# Designing an antibody Fv against GrdX

This site on the bacterial protein GrdX poses a mixed chemical problem: a binder must accommodate a strand's backbone groups, hydrophobic side chains and charges of both signs, all close together. Every structure and every verdict on binding here comes from computation, not experiment.

Target sequence: MNKINIITNNPKVCQKYNENYKVTFIEGTYMDVLAITRDFIHKGHELLTHPLSGSIKPNETPYKSILISDQPHTMKMHSLMIIEDSIHTAKKFMEMKKMPKWTESILEDFSEIDYRLLESGIESTKI

Starting Fv: VH: QVQLVQSGGGVVQPRRSLRLSCAASGFTFSSYSMHWVRQAPGKGLEWVAVISRDGSEKYYADSVKGRFTVSRDNSKNTLYLQMNSLRAEDTSVYYCARLSVIVTRTGGKVPDSGTWGQGTLVTVSS VL: QPVLTQPPSASGSPGQRVTISCSGSSSDIVGYYVNWYQQLPGTAPKLLIYSNSLRPSGVPDRFSGSKSGTSASLAISGLQSEDEAVYYCAASNIVSNRRVVFGGGTKLTVL

Structure prediction before any mutation:
Amino acid sequence: MNKINIITNNPKVCQKYNENYKVTFIEGTYMDVLAITRDFIHKGHELLTHPLSGSIKPNETPYKSILISDQPHTMKMHSLMIIEDSIHTAKKFMEMKKMPKWTESILEDFSEIDYRLLESGIESTKI
Amino acid sequence: QVQLVQSGGGVVQPRRSLRLSCAASGFTFSSYSMHWVRQAPGKGLEWVAVISRDGSEKYYADSVKGRFTVSRDNSKNTLYLQMNSLRAEDTSVYYCARLSVIVTRTGGKVPDSGTWGQGTLVTVSS
Amino acid sequence: QPVLTQPPSASGSPGQRVTISCSGSSSDIVGYYVNWYQQLPGTAPKLLIYSNSLRPSGVPDRFSGSKSGTSASLAISGLQSEDEAVYYCAASNIVSNRRVVFGGGTKLTVL
Repeated sequence: MNKINIITNNPKVCQKYNENYKVTFIEGTYMDVLAITRDFIHKGHELLTHPLSGSIKPNETPYKSILISDQPHTMKMHSLMIIEDSIHTAKKFMEMKKMPKWTESILEDFSEIDYRLLESGIESTKI
Repeated sequence: QVQLVQSGGGVVQPRRSLRLSCAASGFTFSSYSMHWVRQAPGKGLEWVAVISRDGSEKYYADSVKGRFTVSRDNSKNTLYLQMNSLRAEDTSVYYCARLSVIVTRTGGKVPDSGTWGQGTLVTVSS
Repeated sequence: QPVLTQPPSASGSPGQRVTISCSGSSSDIVGYYVNWYQQLPGTAPKLLIYSNSLRPSGVPDRFSGSKSGTSASLAISGLQSEDEAVYYCAASNIVSNRRVVFGGGTKLTVL
């Protein structure tokens, strides 16, 4: 079975997967998750999901979860190109529109959506 | 192993300038926003400034805005605070701090998070 | 930005449970990470609780944090004499995480 590391700022993801997977939790923003993922890729970790997967734009949710390989190997240029493009795209969306203030219930909804997108990504790695 | 070692404090006259330094080790400095927090004698903590991981964004407390400038040199793992037009009310112990938390759970280490430097006393006195 | 209000002092006897509150009075604390710091006399602050309720390595489980609506809480059970310190709550916005707001601090006395 491939070992994975989950990079996330979503406490629900940490809660749900902490016992079964390596979870790197970031007390930070959407952009912090992308930046830390890039640091792991530079160290030789491979990107296992697309950082901007799903239909929610980067400036429309506070949460992001990304799968990378647990162990470093030879750096994958494909992973580096994807994360750099993703950071550039996310910055453009952040510059276009400020995130609104949300209620506690709406933040919980975004937390659940991020968890469900991640769950789908994890299932796709099990084959 | 995470350390923040500060230098540059001292006694200075009003309206003069002083530069504080904070040397980081034991973590990937360029991955973290860095903060300055101060504490006047016998008083509580007051947030002063933050600088983003690449230095592109800087924010200041209203009490220091326009007088203080935060900067960083990621090649030297060093955080700076340039304090201009100093006032008596700026007298404080100044801390550099990594306030962002990054932890790995389940089979990984939990690194020391929320690390603060040892503090540097700045006294503004005529 | 919220204004964080803490009681200026709290006290308890060894072995008892003490709770320190932190209220957002001008803005709610929904959408913020709330952290707690312990400052022993003459030392730099130390992270005690992050992301509302999580403990860093080395912090005993008798320290617990919670957040609900406009307020956050630090609980210390099994109070010990070395817990005598000043405790600060701090909040940072989940979206921006750029500014941090500190509460005024609570001086805990162990009787």

Binder residues carry H: for the heavy chain or L: for the light chain, and target residues have no prefix. Numbering is sequential along each chain. Each step modifies the baseline, the best design so far.

At the start, CDR-H3 forms backbone hydrogen bonds with Val23, Phe25 and Glu27. The light chain also meets Phe25 and Glu27, and reaches Pro62 and the region around Trp102.

1. What does L:Asn93 to Pro do in CDR-L3? It comes out behind in the prediction and is dropped. Neither residue makes a lasting target contact, so contacts do not explain this. Proline may constrain the loop unfavorably.

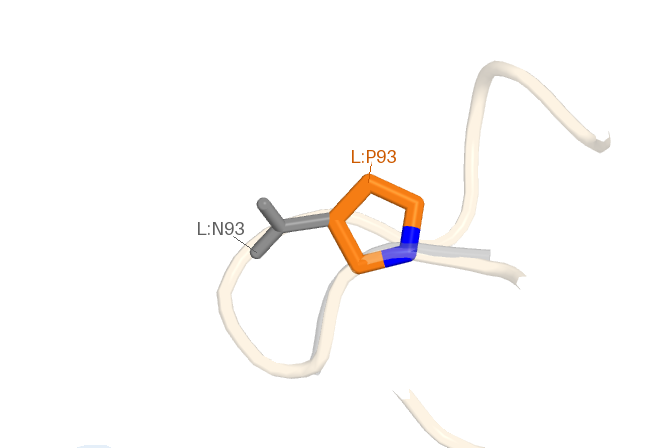
L:Asn93 to Pro, with the old side chain gray and the new orange; target residues, blue in close-ups, are too distant to appear here. In every panel, a dashed line is a polar contact in that particular model; the text follows the consensus of the predictions, so the two can differ.

2. How do L:Tyr50 to Glu and L:Ile94 to Met fare together? The predicted effect is negative, so the baseline stays. The framework tyrosine lies against Phe25, whereas glutamate loses that contact and approaches Glu27, probably repelling it. Methionine keeps Pro62 and adds Tyr63, but heavy-chain contacts also shift, so no single cause is isolated.

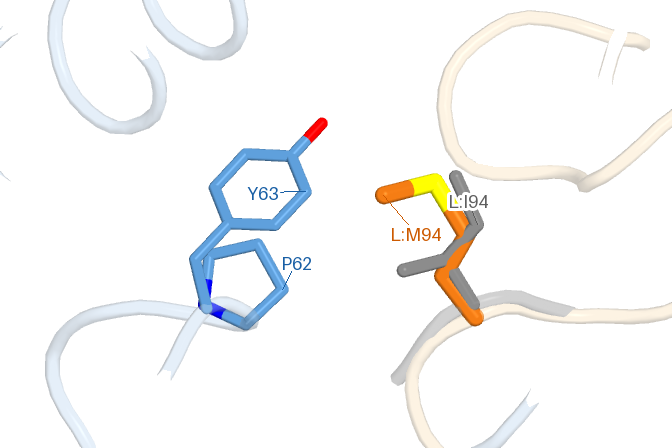
L:Ile94 to Met, beside Pro62 and Tyr63.

3. What follows from H:Thr106 to Asp with H:Pro111 to Thr, both in CDR-H3? The pair comes out ahead in the prediction and becomes the baseline. H:Thr106 only grazes the target, while aspartate settles against Lys22, whose positive charge plausibly suits it. H:111 has no stable contact either way, and L:Asp28 gains a salt bridge with Lys101. Either substitution could contribute.

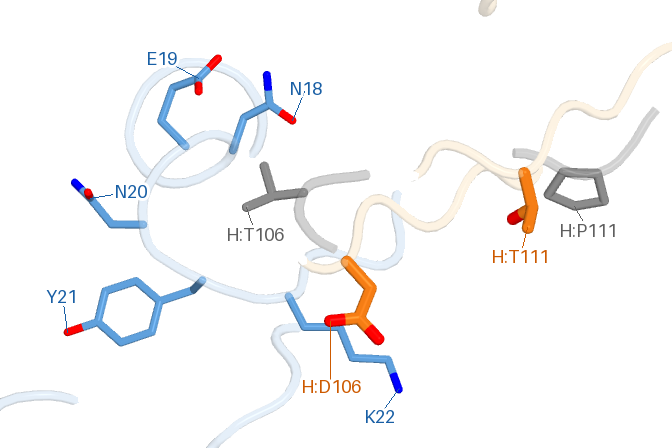
H:Thr106 to Asp and H:Pro111 to Thr, with target residues Asn18 through Lys22.

4. What is the effect of H:Arg105 to Phe? In the prediction it is positive, and phenylalanine is carried forward. Arginine's hydrogen bond to Asn18 and salt bridge with Glu19 give way to a ring resting against Cys14, Asn18 and Val23. The backbone bond to Val23 survives. This partly hydrophobic patch appears to reward broad packing over charge pairing.

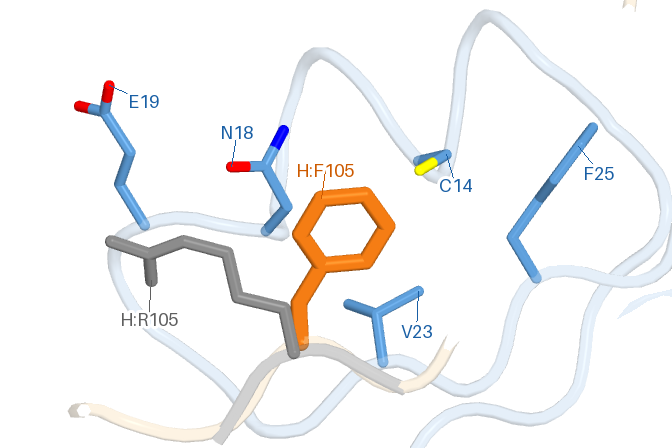
H:Arg105 to Phe, among Cys14, Asn18, Glu19, Val23 and Phe25.

5. Where do H:Val101 to Ala and H:Phe105 to Ile leave the design? It falls far behind in the prediction, and neither is kept. Both positions retain their backbone bonds, but alanine loses the packing against Glu27, and isoleucine that against Cys14 and Val23. H:Asp106 also loses Lys22, its salt-bridge partner in the baseline. The smaller side chains probably cover the target less well.

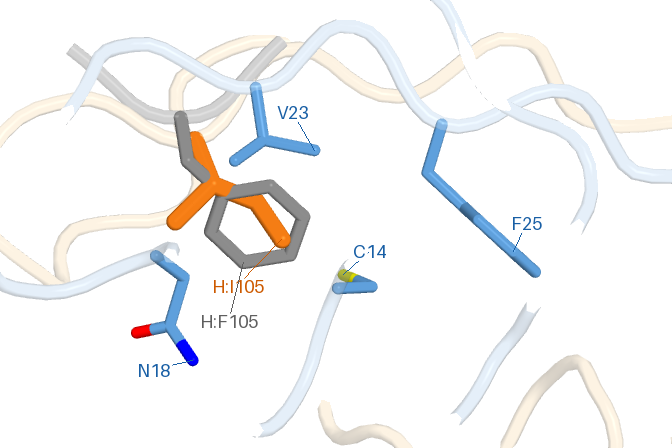
H:Phe105 to Ile, with Cys14, Asn18, Val23 and Phe25.

6. What happens with H:Thr104 to Val and L:Ser51 to Ile? The predicted effect is strongly negative, and the baseline stands. Valine touches Lys22 as threonine does. In CDR-L2, isoleucine replaces serine's hydrogen bonds to Glu27 with nonpolar bulk, a likely mismatch for a carboxylate. The Lys22 salt bridge and the contact of L:Tyr50 with Phe25 also disappear, and the blame cannot be divided.

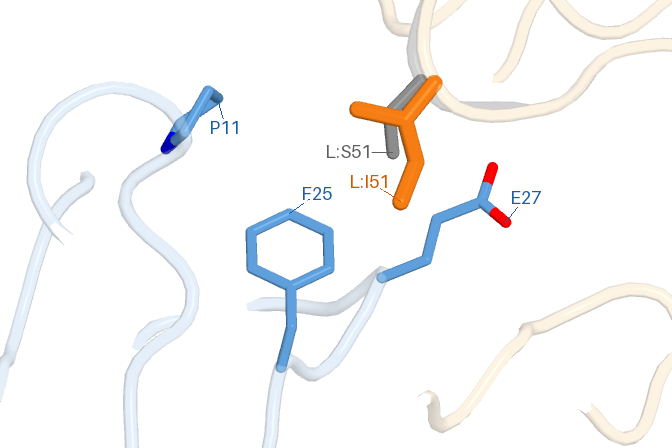
L:Ser51 to Ile, near Pro11, Phe25 and Glu27.

7. How does CDR-L1 respond to L:Ser27 to Arg and L:Tyr33 to His? The prediction is about level, so neither is adopted. L:27 has no settled contact in either form. Histidine gives up Gly28 but still lies against Glu27, suggesting that a smaller ring can serve.

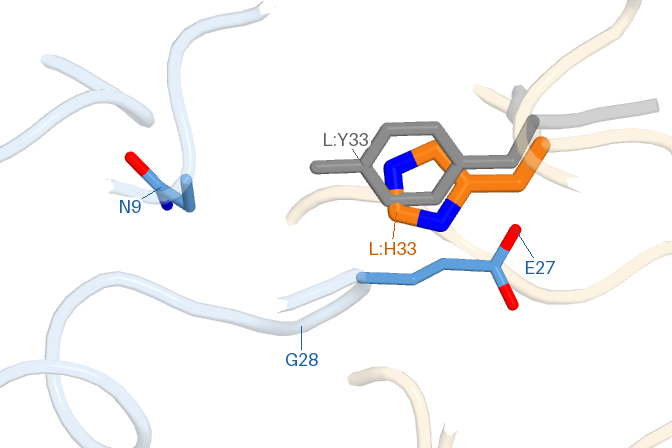
L:Tyr33 to His, near Asn9, Glu27 and Gly28.

8. What does H:Ser113 to Ala do? Its predicted effect is neutral, and serine stays. Neither side chain engages the target steadily, and a new contact between L:Val95 and Pro62 brings no evident benefit.

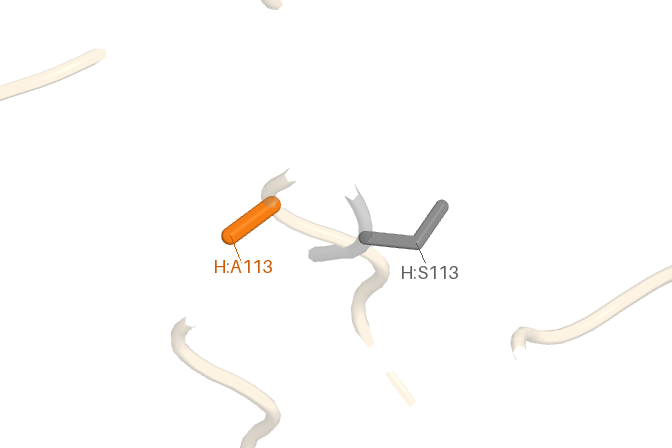
H:Ser113 to Ala, with no target residue near enough to draw.

9. What comes of H:Thr104 to Gly with H:Phe105 to Ser? The pair comes out far behind in the prediction and is discarded. Glycine leaves Lys22 and only brushes Val23 and Thr24. Serine sits against Lys22 and Phe40, having lost the ring's contacts and the backbone bond to Val23. This suggests that the loop slips from its pairing with the strand.

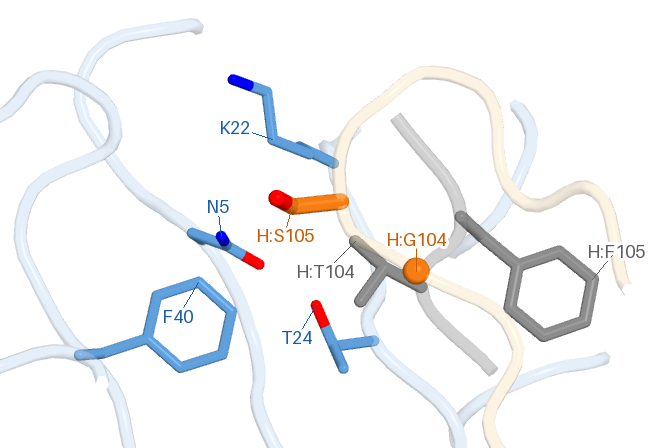
H:Thr104 to Gly and H:Phe105 to Ser near Asn5, Lys22, Thr24 and Phe40, with the old binder overlaid on the new pose.

10. How does L:Ser51 to Asn compare? It draws about even in the prediction, leaving the baseline unchanged. Asparagine keeps the Phe25 contact and the backbone hydrogen bond to Glu27, but loses serine's side-chain bond. That bond therefore seems dispensable, at least with a polar replacement.

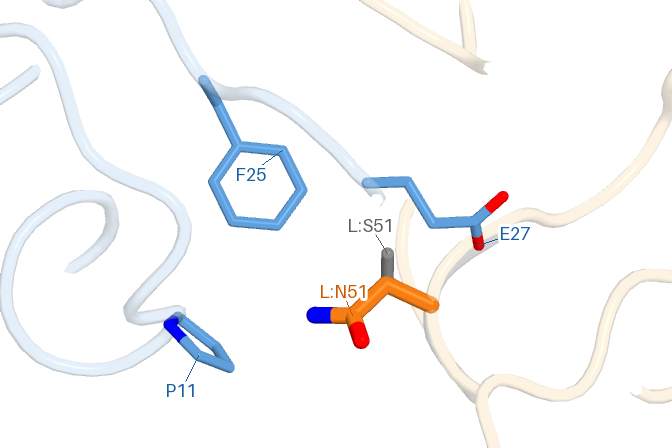
L:Ser51 to Asn, beside Pro11, Phe25 and Glu27.

11. What results from H:Arg53 to Ser and L:Ser96 to Asp? The predicted effect is positive, and both enter the baseline. In CDR-H2, serine gives up arginine's packing and Asp32 salt bridge, merely skimming Ala35. L:96 only grazes Thr29 in either form. Elsewhere, H:Asp54 gains a salt bridge with Lys91 and H:Val103 gains packing against Phe25, while H:Ser31, H:Ile102 and L:Ser51 lose contacts. Removing arginine may let H:Asp54 reach Lys91, but neither substitution is tested alone.

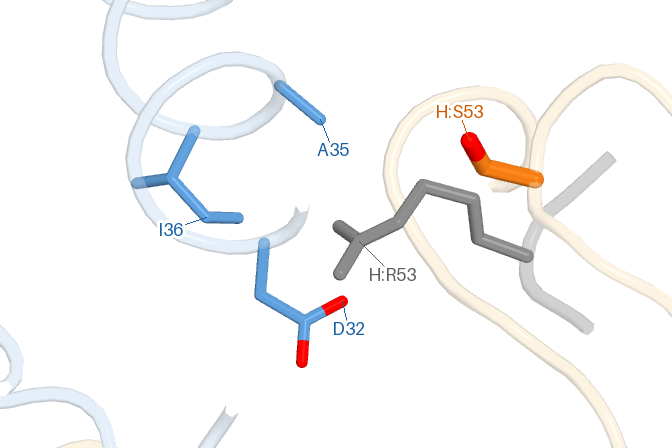
H:Arg53 to Ser, with Asp32, Ala35 and Ile36.

12. What about H:Val101 to Ala with L:Val30 to Gly? The prediction puts this pair far behind, so both valines stay. Alanine again keeps the backbone bond to Glu27 without packing there, and glycine loses the close fit to Thr103 and Glu104. Lost side-chain coverage is a likely cause, though each position's share is unknown.

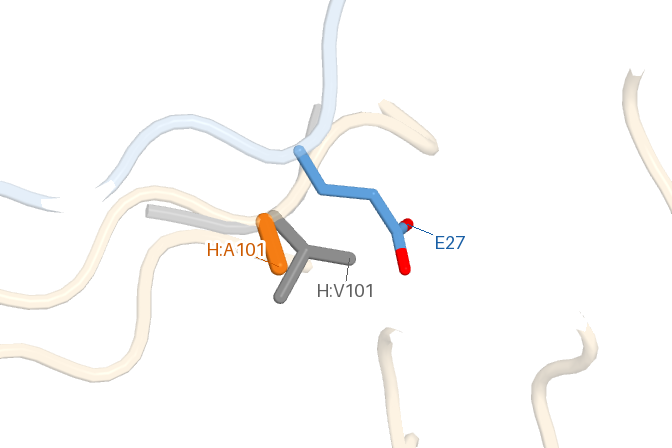
H:Val101 to Ala, beside Glu27.

13. How do H:Thr28 to Glu and H:Val103 to Leu perform? A large negative predicted effect rules them out. In CDR-H1, threonine touches and hydrogen-bonds to Asp39, while the like-charged glutamate makes no lasting contact. Leucine retains the backbone bond to Phe25 but loses valine's packing, perhaps because its shape fits less well. The Lys22 salt bridge also goes.

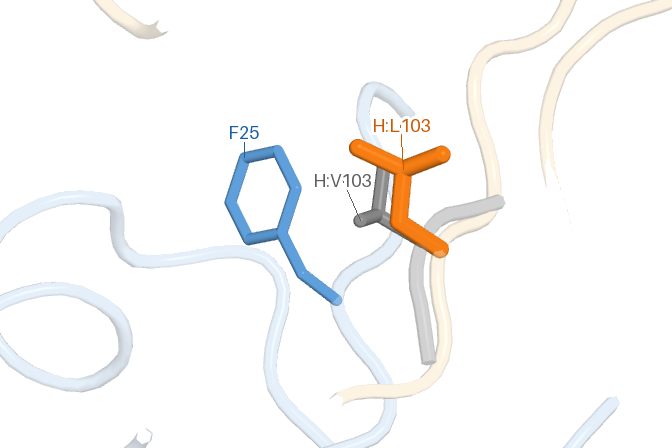
H:Val103 to Leu, beside Phe25.

14. What do H:Asp106 to Arg and L:Ser51 to Asn do together? They come out behind in the prediction and are not kept. Arginine finds a salt bridge with Asp70, but loses the one with Lys22 and brings positive charge near both Lys3 and Lys22. Asparagine adds Phe25 packing and drops a hydrogen bond to Glu27, and the Lys91 salt bridge is lost. Since asparagine alone is neutral in step 10, charge reversal is the likelier cause.

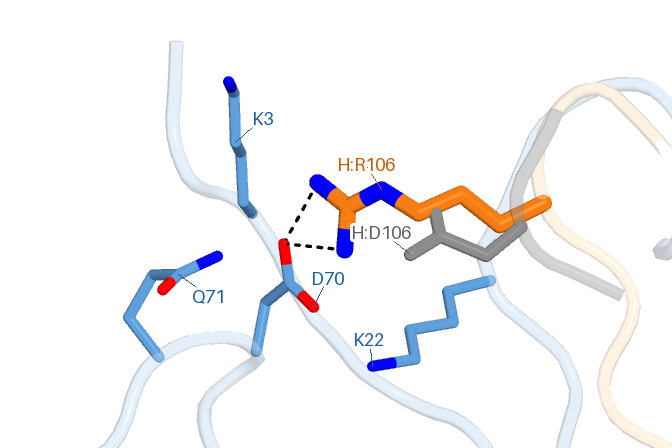
H:Asp106 to Arg, among Lys3, Lys22, Asp70 and Gln71.

15. How does H:Asp106 to Phe fare? The predicted effect is negative, and aspartate remains. The ring still rests against Lys22 but cannot form a salt bridge. This single substitution suggests that the negative charge adds something packing does not supply.

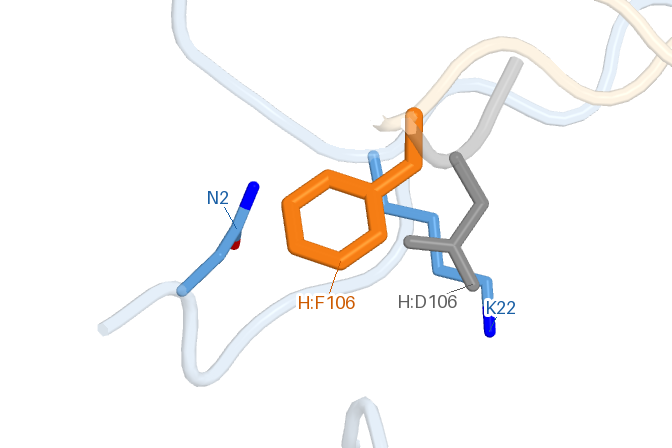
H:Asp106 to Phe, near Asn2 and Lys22.

16. What follows from L:Asp96 to Ser and L:Asn97 to Ser? The prediction hardly moves, so the baseline holds. L:96 stays at the fringe of Thr29. L:97 loses its Thr29 contact and its hydrogen bond to Asp32, but L:Arg98 forms a salt bridge with Asp32, which may compensate.

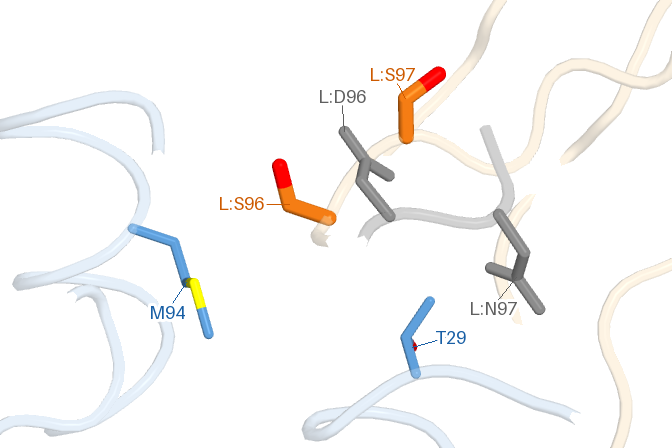
L:Asp96 to Ser and L:Asn97 to Ser near Thr29 and Met94, with the old binder overlaid on the new pose.

17. Where do H:Ser31 to Asn and L:Ile94 to His place the design? It comes out behind in the prediction, and both are dropped. Asparagine turns a marginal contact into a hydrogen bond to Asp39, while histidine trades packing against Pro62 for a hydrogen bond to Tyr63. Packing against Phe25, Trp102 and Thr29 is lost elsewhere. The added polar bonds apparently do not repay these losses.

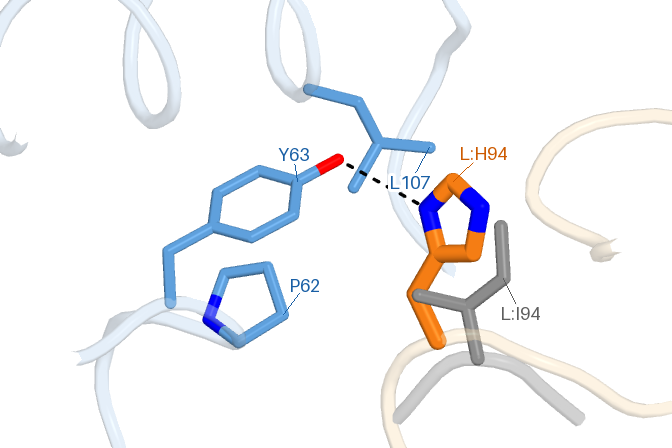
L:Ile94 to His, with Pro62, Tyr63 and Leu107.

The best design overall is the baseline from step 11, carrying H:Arg53 to Ser, H:Arg105 to Phe, H:Thr106 to Asp, H:Pro111 to Thr and L:Ser96 to Asp. It comes out far ahead of the start in the prediction, and its interface is modelled with confidence.

Its sequence: VH: QVQLVQSGGGVVQPRRSLRLSCAASGFTFSSYSMHWVRQAPGKGLEWVAVISSDGSEKYYADSVKGRFTVSRDNSKNTLYLQMNSLRAEDTSVYYCARLSVIVTFDGGKVTDSGTWGQGTLVTVSS VL: QPVLTQPPSASGSPGQRVTISCSGSSSDIVGYYVNWYQQLPGTAPKLLIYSNSLRPSGVPDRFSGSKSGTSASLAISGLQSEDEAVYYCAASNIVDNRRVVFGGGTKLTVL

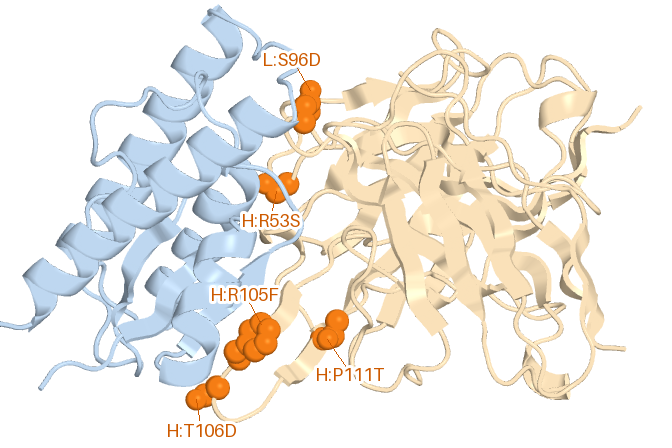
The whole final complex, with the target pale blue, the binder pale orange and side chains that differ from the start as orange spheres.

For this target, the predictions favor a CDR-H3 whose backbone pairs with Glu27, Phe25 and Val23 through H:101, H:103 and H:105. The clearest preferences, backed by single substitutions, are an aromatic ring at H:105 against Cys14, Asn18 and Val23, and an acidic residue at H:106 beside Lys22. Paired substitutions also point to valine at H:101, H:103 and L:30, isoleucine at L:94 against Pro62, and a small polar residue at L:51. Around this core, the favored model places H:Thr28 at Asp39, L:Val95 against Met99 and Trp102, and aspartates at H:54 and L:28 opposite Lys91 and Lys101.

The predictions disfavor designs that shrink the core packing residues, put like charges near Lys22, Glu27 or Asp39, add nonpolar bulk at L:51, or place proline at L:93.